Client: The target is glutathione peroxidase.
Target sequence: MSEFYKLSPKDKKGEPFPFSQLEGKVVLIVNVASKCGFTPQYEELEALYKKYKDQGLVVLGFPCNQFGSQEPGSDEEIGQFCQLNYGVSFPVLKKVDVNGGNADPVYEYLKSQKSGLLGFRGIKWNFEKFLVDKKGVVQQRYSSLTKPSSLDSAIADLLKA
Starting binder: DRFYRPYRRYMDRLLRVYQAAIQEDPDTYPDYAGMMQAIYEEAIEHLERYYERQRRRGDPNADRDYRRDRRQVTRLHRSRMRALRRTYERRLRQ
Consultant: Every structure and every binding effect we discuss here comes from computation, not from measurement.

Client: Round one puts aspartate in place of Glu42, on the binder's second helix. Glu42 packs on the target's Phe120 and Lys124, forms a salt bridge with that lysine, and its side chain hydrogen-bonds to the backbone of target Arg121 and Gly122. Is the predicted effect on affinity positive, negative or null?
Consultant: Negative, and by a large margin. The starting design remains the current lead. The model gives no reliable pose for the variant, so there are no new contacts to read. Aspartate keeps the charge but is one carbon shorter, so it probably cannot make all of glutamate's contacts at once.

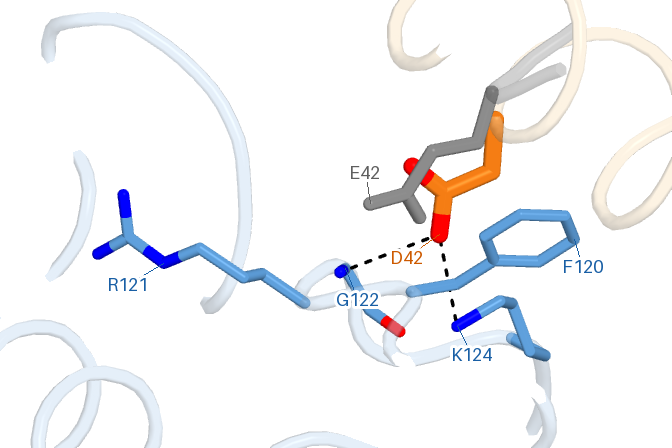
Aspartate in place of the binder's Glu42, near target residues Phe120, Arg121, Gly122 and Lys124; the old side chain is gray, the new one orange and the target's residues blue. Each close-up shows one of several predicted models, with close polar atoms joined by dashes; the description keeps to bonds found in a majority of the models.

Client: Next, isoleucine in place of Ala43, one position along the same helix. Ala43 packs on the target's Phe120. What verdict do you give this one for binding the target?
Consultant: Unfavourable: binding is predicted to go down, though not drastically. The current lead stands. Again the variant has no trustworthy pose. My inference is about size: alanine is small, and the bulkier isoleucine may not fit against Phe120.

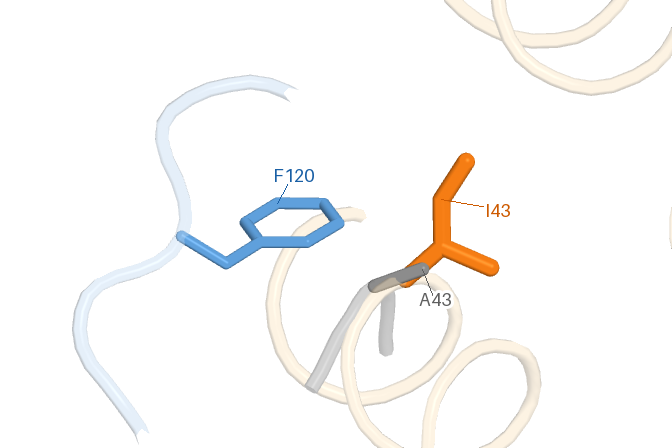
Isoleucine in place of the binder's Ala43, beside target residue Phe120.

Client: Now methionine in place of Thr28, at the start of the second helix. Thr28 only grazes the target's Gly37. What consequence does that have for binding?
Consultant: Binding is predicted to become stronger, a plain gain, so Met28 is carried forward in a new current lead. Met28 packs on the target's Gly37 and Phe38. Elsewhere, the binder's Ile39 picks up target Leu117, while its Asp31 no longer packs on Phe38. The likely reason is that a longer, nonpolar side chain covers more of this surface than threonine does.

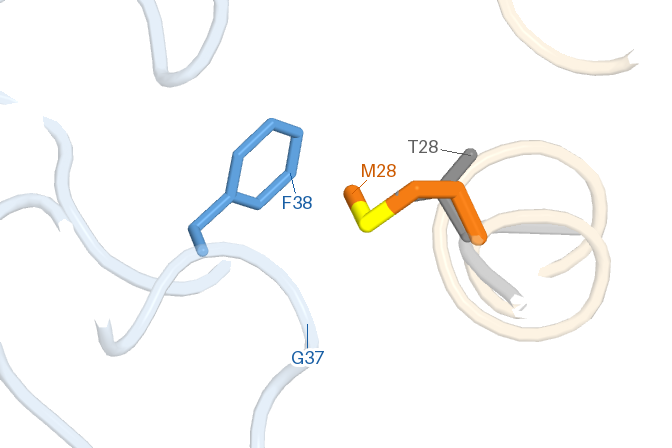
Methionine in place of the binder's Thr28, near target residues Gly37 and Phe38.

Client: The next round makes three substitutions in that lead: glycine in place of Met28, threonine in place of Ala38 and glutamine in place of Glu42. Met28 packs on target Gly37 and Phe38, Ala38 on Lys124, and Glu42 has the contacts we went through in round one. Positive, negative or null for affinity?
Consultant: Negative, by prediction, and plainly so; the current lead is unchanged. Gly28 has no lasting contact with the target. Thr38 still packs on Lys124. Gln42 packs on Phe120 and Gly122 and hydrogen-bonds to the backbone of target Ile123, but the salt bridge is gone. Losing methionine's bulk and glutamate's charge probably both hurt, though the round cannot separate them.

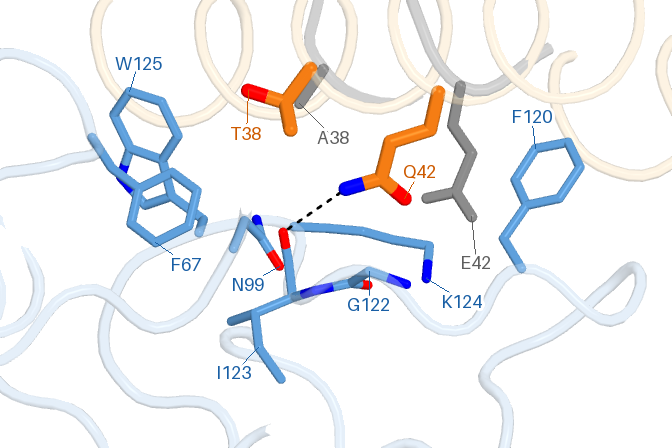
Glutamine in place of Glu42 and threonine in place of Ala38 in the binder, with target residues including Phe120, Gly122, Ile123 and Lys124.

Client: Round five: tyrosine in place of Phe3, lysine in place of Tyr10 and leucine in place of Gly34. Phe3 and Tyr10 are on the first helix, packing on target Phe120 and Leu117 respectively. Gly34, on the second, just brushes Trp125. Your verdict for binding?
Consultant: Unfavourable; binding is predicted to fall a long way, and the current lead stays. No dependable pose comes out, so the contacts cannot say which substitution matters. One candidate is Lys10, which sets a positive charge beside a greasy leucine.

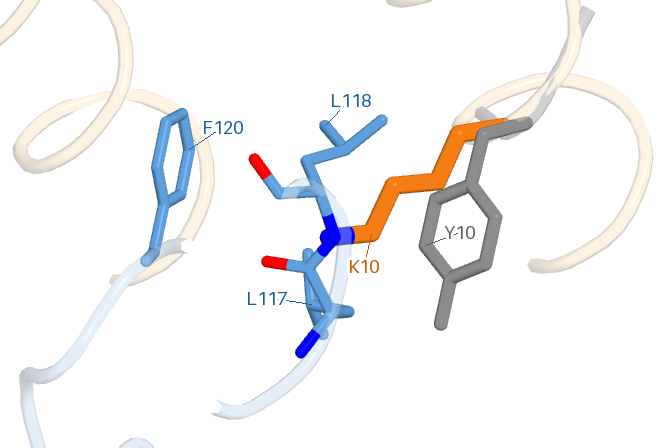
Lysine in place of the binder's Tyr10, laid onto the earlier design's pose, near target residues Leu117, Leu118 and Phe120.

Client: Then tryptophan in place of Phe3, tryptophan in place of Asp31 and leucine in place of Ala43. Phe3 and Ala43 both pack on the target's Phe120. Asp31 hydrogen-bonds to the backbone of Gly37 and to Trp125, and packs on Trp125. What does this do to binding?
Consultant: It is expected to become much weaker, so the current lead holds. The model cannot place this variant with confidence either. All three side chains grow, and Asp31 also gives up its charge; crowding is a reasonable guess, but blame cannot be assigned to any one of them.

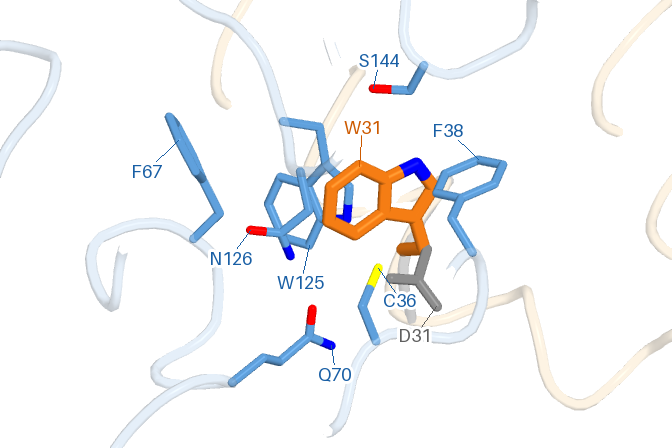
Tryptophan in place of the binder's Asp31, laid onto the earlier design's pose, with target residues including Phe38, Gln70 and Trp125.

Client: A single substitution now: isoleucine in place of Val17, on the first helix. Val17 has only marginal contact with the target's Leu145. Is the effect on affinity positive, negative or null?
Consultant: Null, as far as the predictions can tell, and the current lead is kept. Ile17 touches Leu145 just as lightly. The two side chains are similar in size and equally nonpolar, which probably explains why little changes.

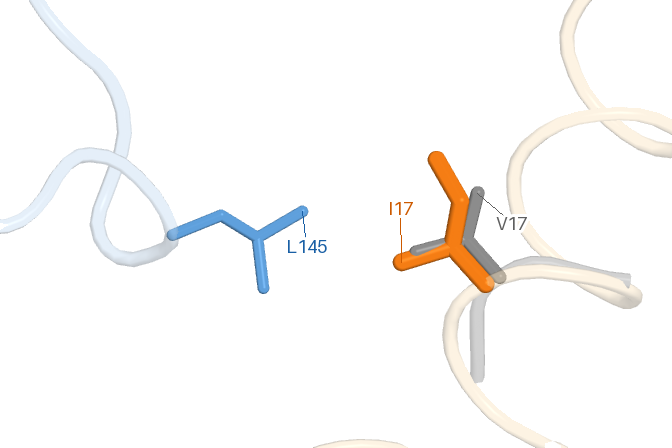
Isoleucine in place of the binder's Val17, near target residue Leu145.

Client: Round eight combines glutamate in place of Tyr10, leucine in place of Met36 and arginine in place of Gln72. Tyr10 packs on the target's Leu117. Met36, on the second helix, and Gln72, on the third, have no steady contact with the target. What verdict do you give the set?
Consultant: Favourable; binding is predicted to go up by a large margin. All three substitutions carry forward, alongside Met28, in a new current lead. Glu10 packs on both Leu117 and Leu118 of the target, while Leu36 and Arg72 still make no steady contact. One added leucine contact hardly accounts for so large a gain, and the three are never tested apart, so the cause stays open.

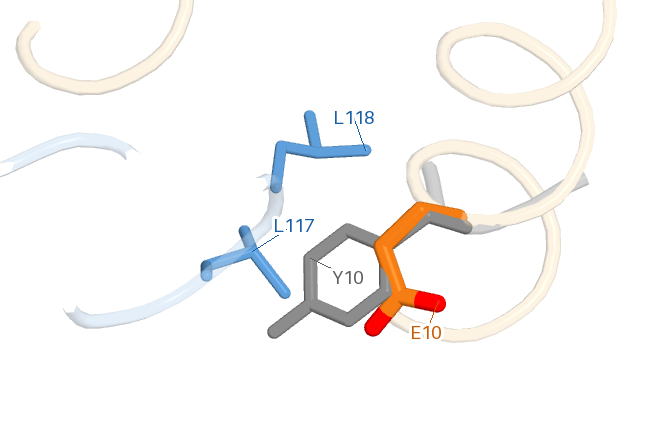
Glutamate in place of the binder's Tyr10, near target residues Leu117 and Leu118.

Client: Next is glutamate in place of Gln54, towards the far end of the second helix, where the glutamine has no steady contact with the target. What consequence for binding?
Consultant: None is predicted; binding is essentially unchanged, and the current lead stays. Glu54 does not reach the target either, so the added charge probably has little to act on.

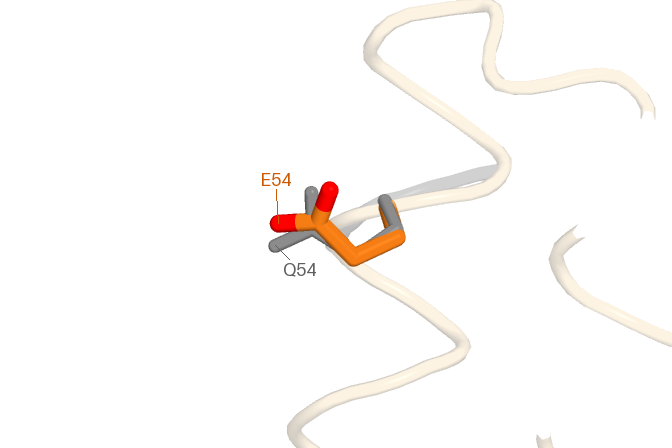
Glutamate in place of the binder's Gln54, with no target residue close enough to be drawn.

Client: Round ten: valine in place of Met11, leucine in place of Val17 and tyrosine in place of Ala43. Met11 lightly touches target Leu117 and Leu118, Val17 does the same with Leu145, and Ala43 packs on Phe120. Positive, negative or null?
Consultant: Strongly negative, by prediction. The current lead remains. Tyr43 packs on target Leu118 and Phe120, but three binder residues lose contacts: Phe3 with Phe120, Tyr7 with Leu118 and Tyr32 with Phe38. Val11 loses its light touch, and Leu17 keeps its own. A large ring at position 43 may be crowding out its neighbours, though the other two substitutions could contribute.

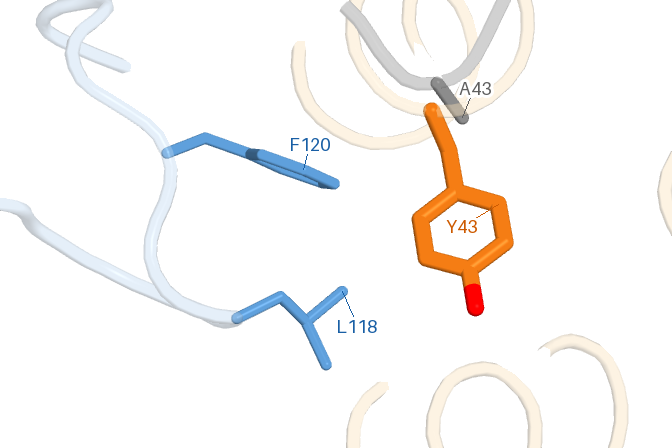
Tyrosine in place of the binder's Ala43, near target residues Leu118 and Phe120.

Client: Now alanine in place of Tyr32, threonine in place of Ala38 and glycine in place of Ala43. On the target, Tyr32 packs on Phe38 and Leu145, Ala38 on Lys124 and Ala43 on Phe120. Your verdict?
Consultant: Unfavourable; a plain drop in binding is predicted, and the current lead stands. Ala32 has no steady contact, and Gly43 scarcely meets Phe120. Thr38 gains a hydrogen bond to the backbone of Lys124, and the binder's Leu14 gains Leu117. Against that, Phe3 loses Phe120, Asp31 its hydrogen bond to Gln70, and Glu42 its packing on Lys124. The likeliest reason is lost nonpolar surface, with the aromatic ring at 32 the biggest piece removed.

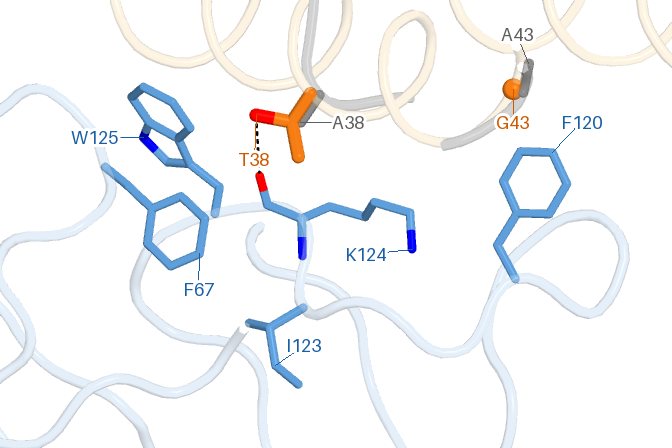
Threonine in place of Ala38 and glycine in place of Ala43 in the binder, with target residues including Phe120, Lys124 and Trp125.

Client: Round twelve has arginine in place of Tyr18, leucine in place of Gly34 and glycine in place of Ala38. Tyr18, on the first helix, packs on the target's Leu145; Gly34 brushes Trp125; Ala38 packs on Lys124. What happens to binding?
Consultant: It is predicted to become far weaker, leaving the current lead in place. With no credible pose, the contacts offer no explanation. Arg18 swaps an aromatic ring for a charge beside a leucine, which may be part of it.

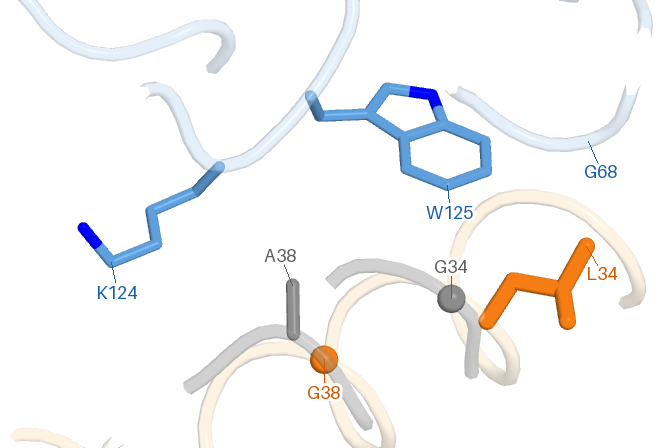
Leucine in place of Gly34 and glycine in place of Ala38 in the binder, near target residues Gly68, Lys124 and Trp125.

Client: Next, tryptophan in place of Tyr7, aspartate in place of Glu10 and glutamine in place of Glu42. Tyr7 packs on target Leu118, Glu10 on Leu117 and Leu118, and Glu42 has its full set of contacts. What is the effect on affinity?
Consultant: Negative again, and predicted to be large; the current lead stays. Trp7 still packs on Leu118, but Asp10 keeps only Leu118. Gln42 packs on Phe120, Gly122 and Lys124 and hydrogen-bonds to Lys124 and to the backbone of Ile123. Asp31 loses its hydrogen bond to Gln70. Glutamine is neutral, so it cannot replace the salt bridge, a likely part of the loss.

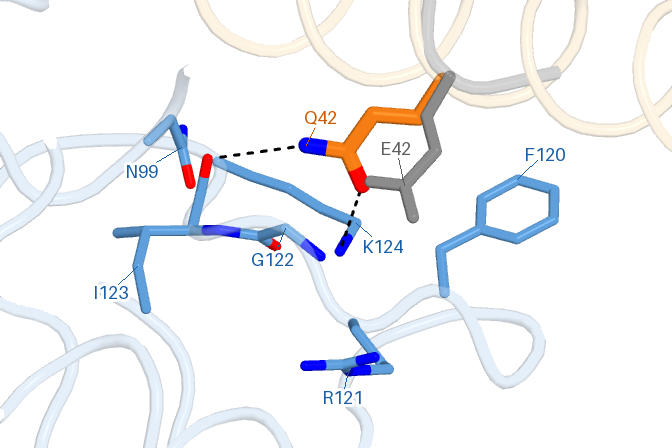
Glutamine in place of the binder's Glu42, with target residues including Phe120, Gly122, Ile123 and Lys124.

Client: Then histidine in place of Glu10, glutamate in place of Asp31 and valine in place of Glu42. Asp31 hydrogen-bonds to the backbone of target Gly37 and to Gln70 and Trp125, and packs on Trp125. The other two are as in the last round. Your verdict for binding?
Consultant: Unfavourable, with a large predicted drop, so the current lead is retained. Glu31 reproduces every contact of Asp31. His10 keeps Leu117 but not Leu118. Val42 packs on Phe120, Gly122 and Lys124, yet has no hydrogen bonds and no salt bridge. Valine's lack of polarity and charge is the most visible deficit, though not an isolated one.

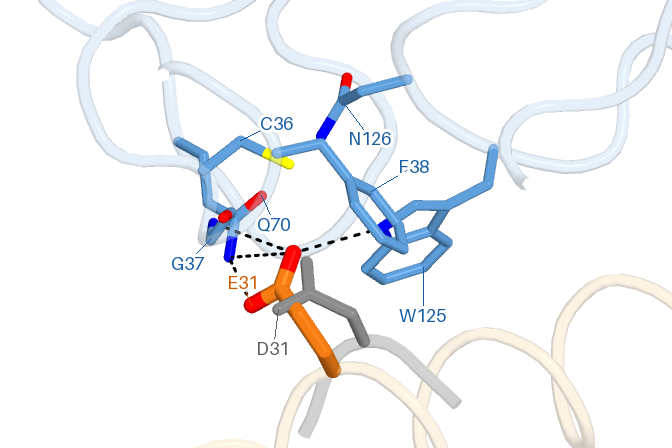
Glutamate in place of the binder's Asp31, with target residues including Gly37, Gln70 and Trp125.

Client: Round fifteen: serine in place of Asp31, phenylalanine in place of Tyr32 and aspartate in place of Glu42. Asp31 and Glu42 have the contacts already described, and Tyr32 packs on target Phe38 and Leu145. What consequence for binding?
Consultant: Much weaker binding is predicted, and the current lead is unchanged. Ser31 keeps Trp125 but loses Gly37 and Gln70. Phe32 keeps Leu145 but not Phe38. Asp42 retains its packing and salt bridge, but not the hydrogen bonds to the backbone of Arg121 and Gly122. Aspartate's shorter reach probably matters, since the same substitution alone is costly in round one.

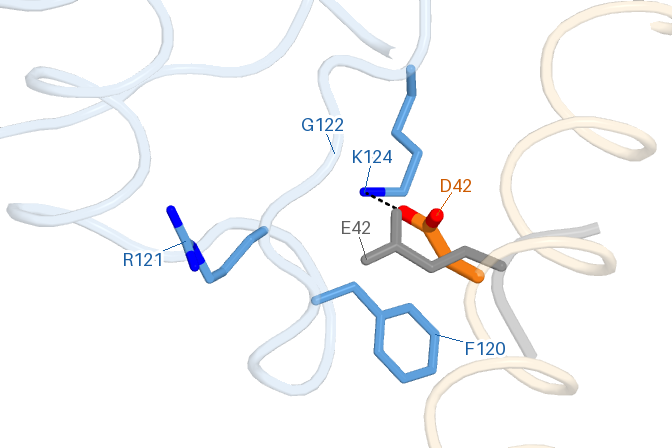
Aspartate in place of the binder's Glu42, near target residues Phe120, Arg121, Gly122 and Lys124.

Client: Which design is the overall best, then?
Consultant: The lead from round eight, with Met28, Glu10, Leu36 and Arg72. It is predicted to bind far better than the starting design.
Final design: DRFYRPYRREMDRLLRVYQAAIQEDPDMYPDYAGMLQAIYEEAIEHLERYYERQRRRGDPNADRDYRRDRRRVTRLHRSRMRALRRTYERRLRQ

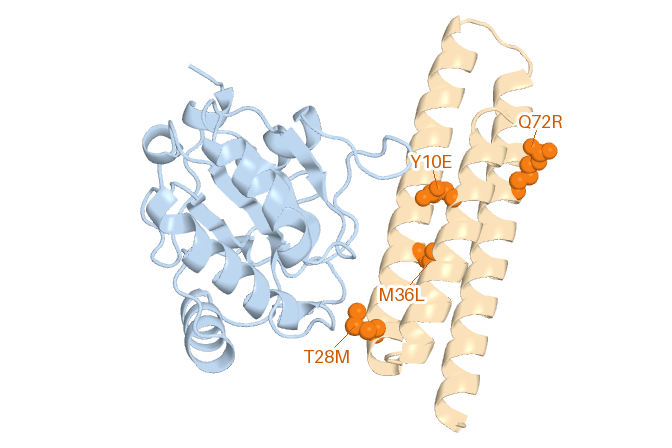
The whole final complex, with the target pale blue, the binder pale orange, and the side chains that differ from the start shown as orange spheres.

Client: What does this target want from a binder?
Consultant: The predictions favor glutamate at 42 most clearly. It answers Lys124 with charge and reaches the backbone of Arg121 and Gly122. Aspartate fails there alone, and glutamine and valine appear only in losing sets. Next to it, position 43 favors alanine against Phe120: isoleucine loses alone, while leucine, tyrosine and glycine lose in company.

At 28, a long nonpolar side chain suits Gly37 and Phe38; methionine gains by itself. Aromatic residues at 3, 7, 18 and 32 cover Phe120, Leu118, Leu145 and Phe38, and no set that changes one of them wins, though none is tested alone. Asp31 is worth keeping for its hydrogen bonds, with the same doubt. Glutamate at 10 belongs to the best set, but its own share is unknown.

Avoid leucine at 34, which appears only in two heavily losing sets, again without proof that it is to blame. Met35, Ile39 and His46 also touch the target but are never varied. Position 17 tolerates isoleucine, and position 54, away from the target, accepts glutamate without a predicted cost.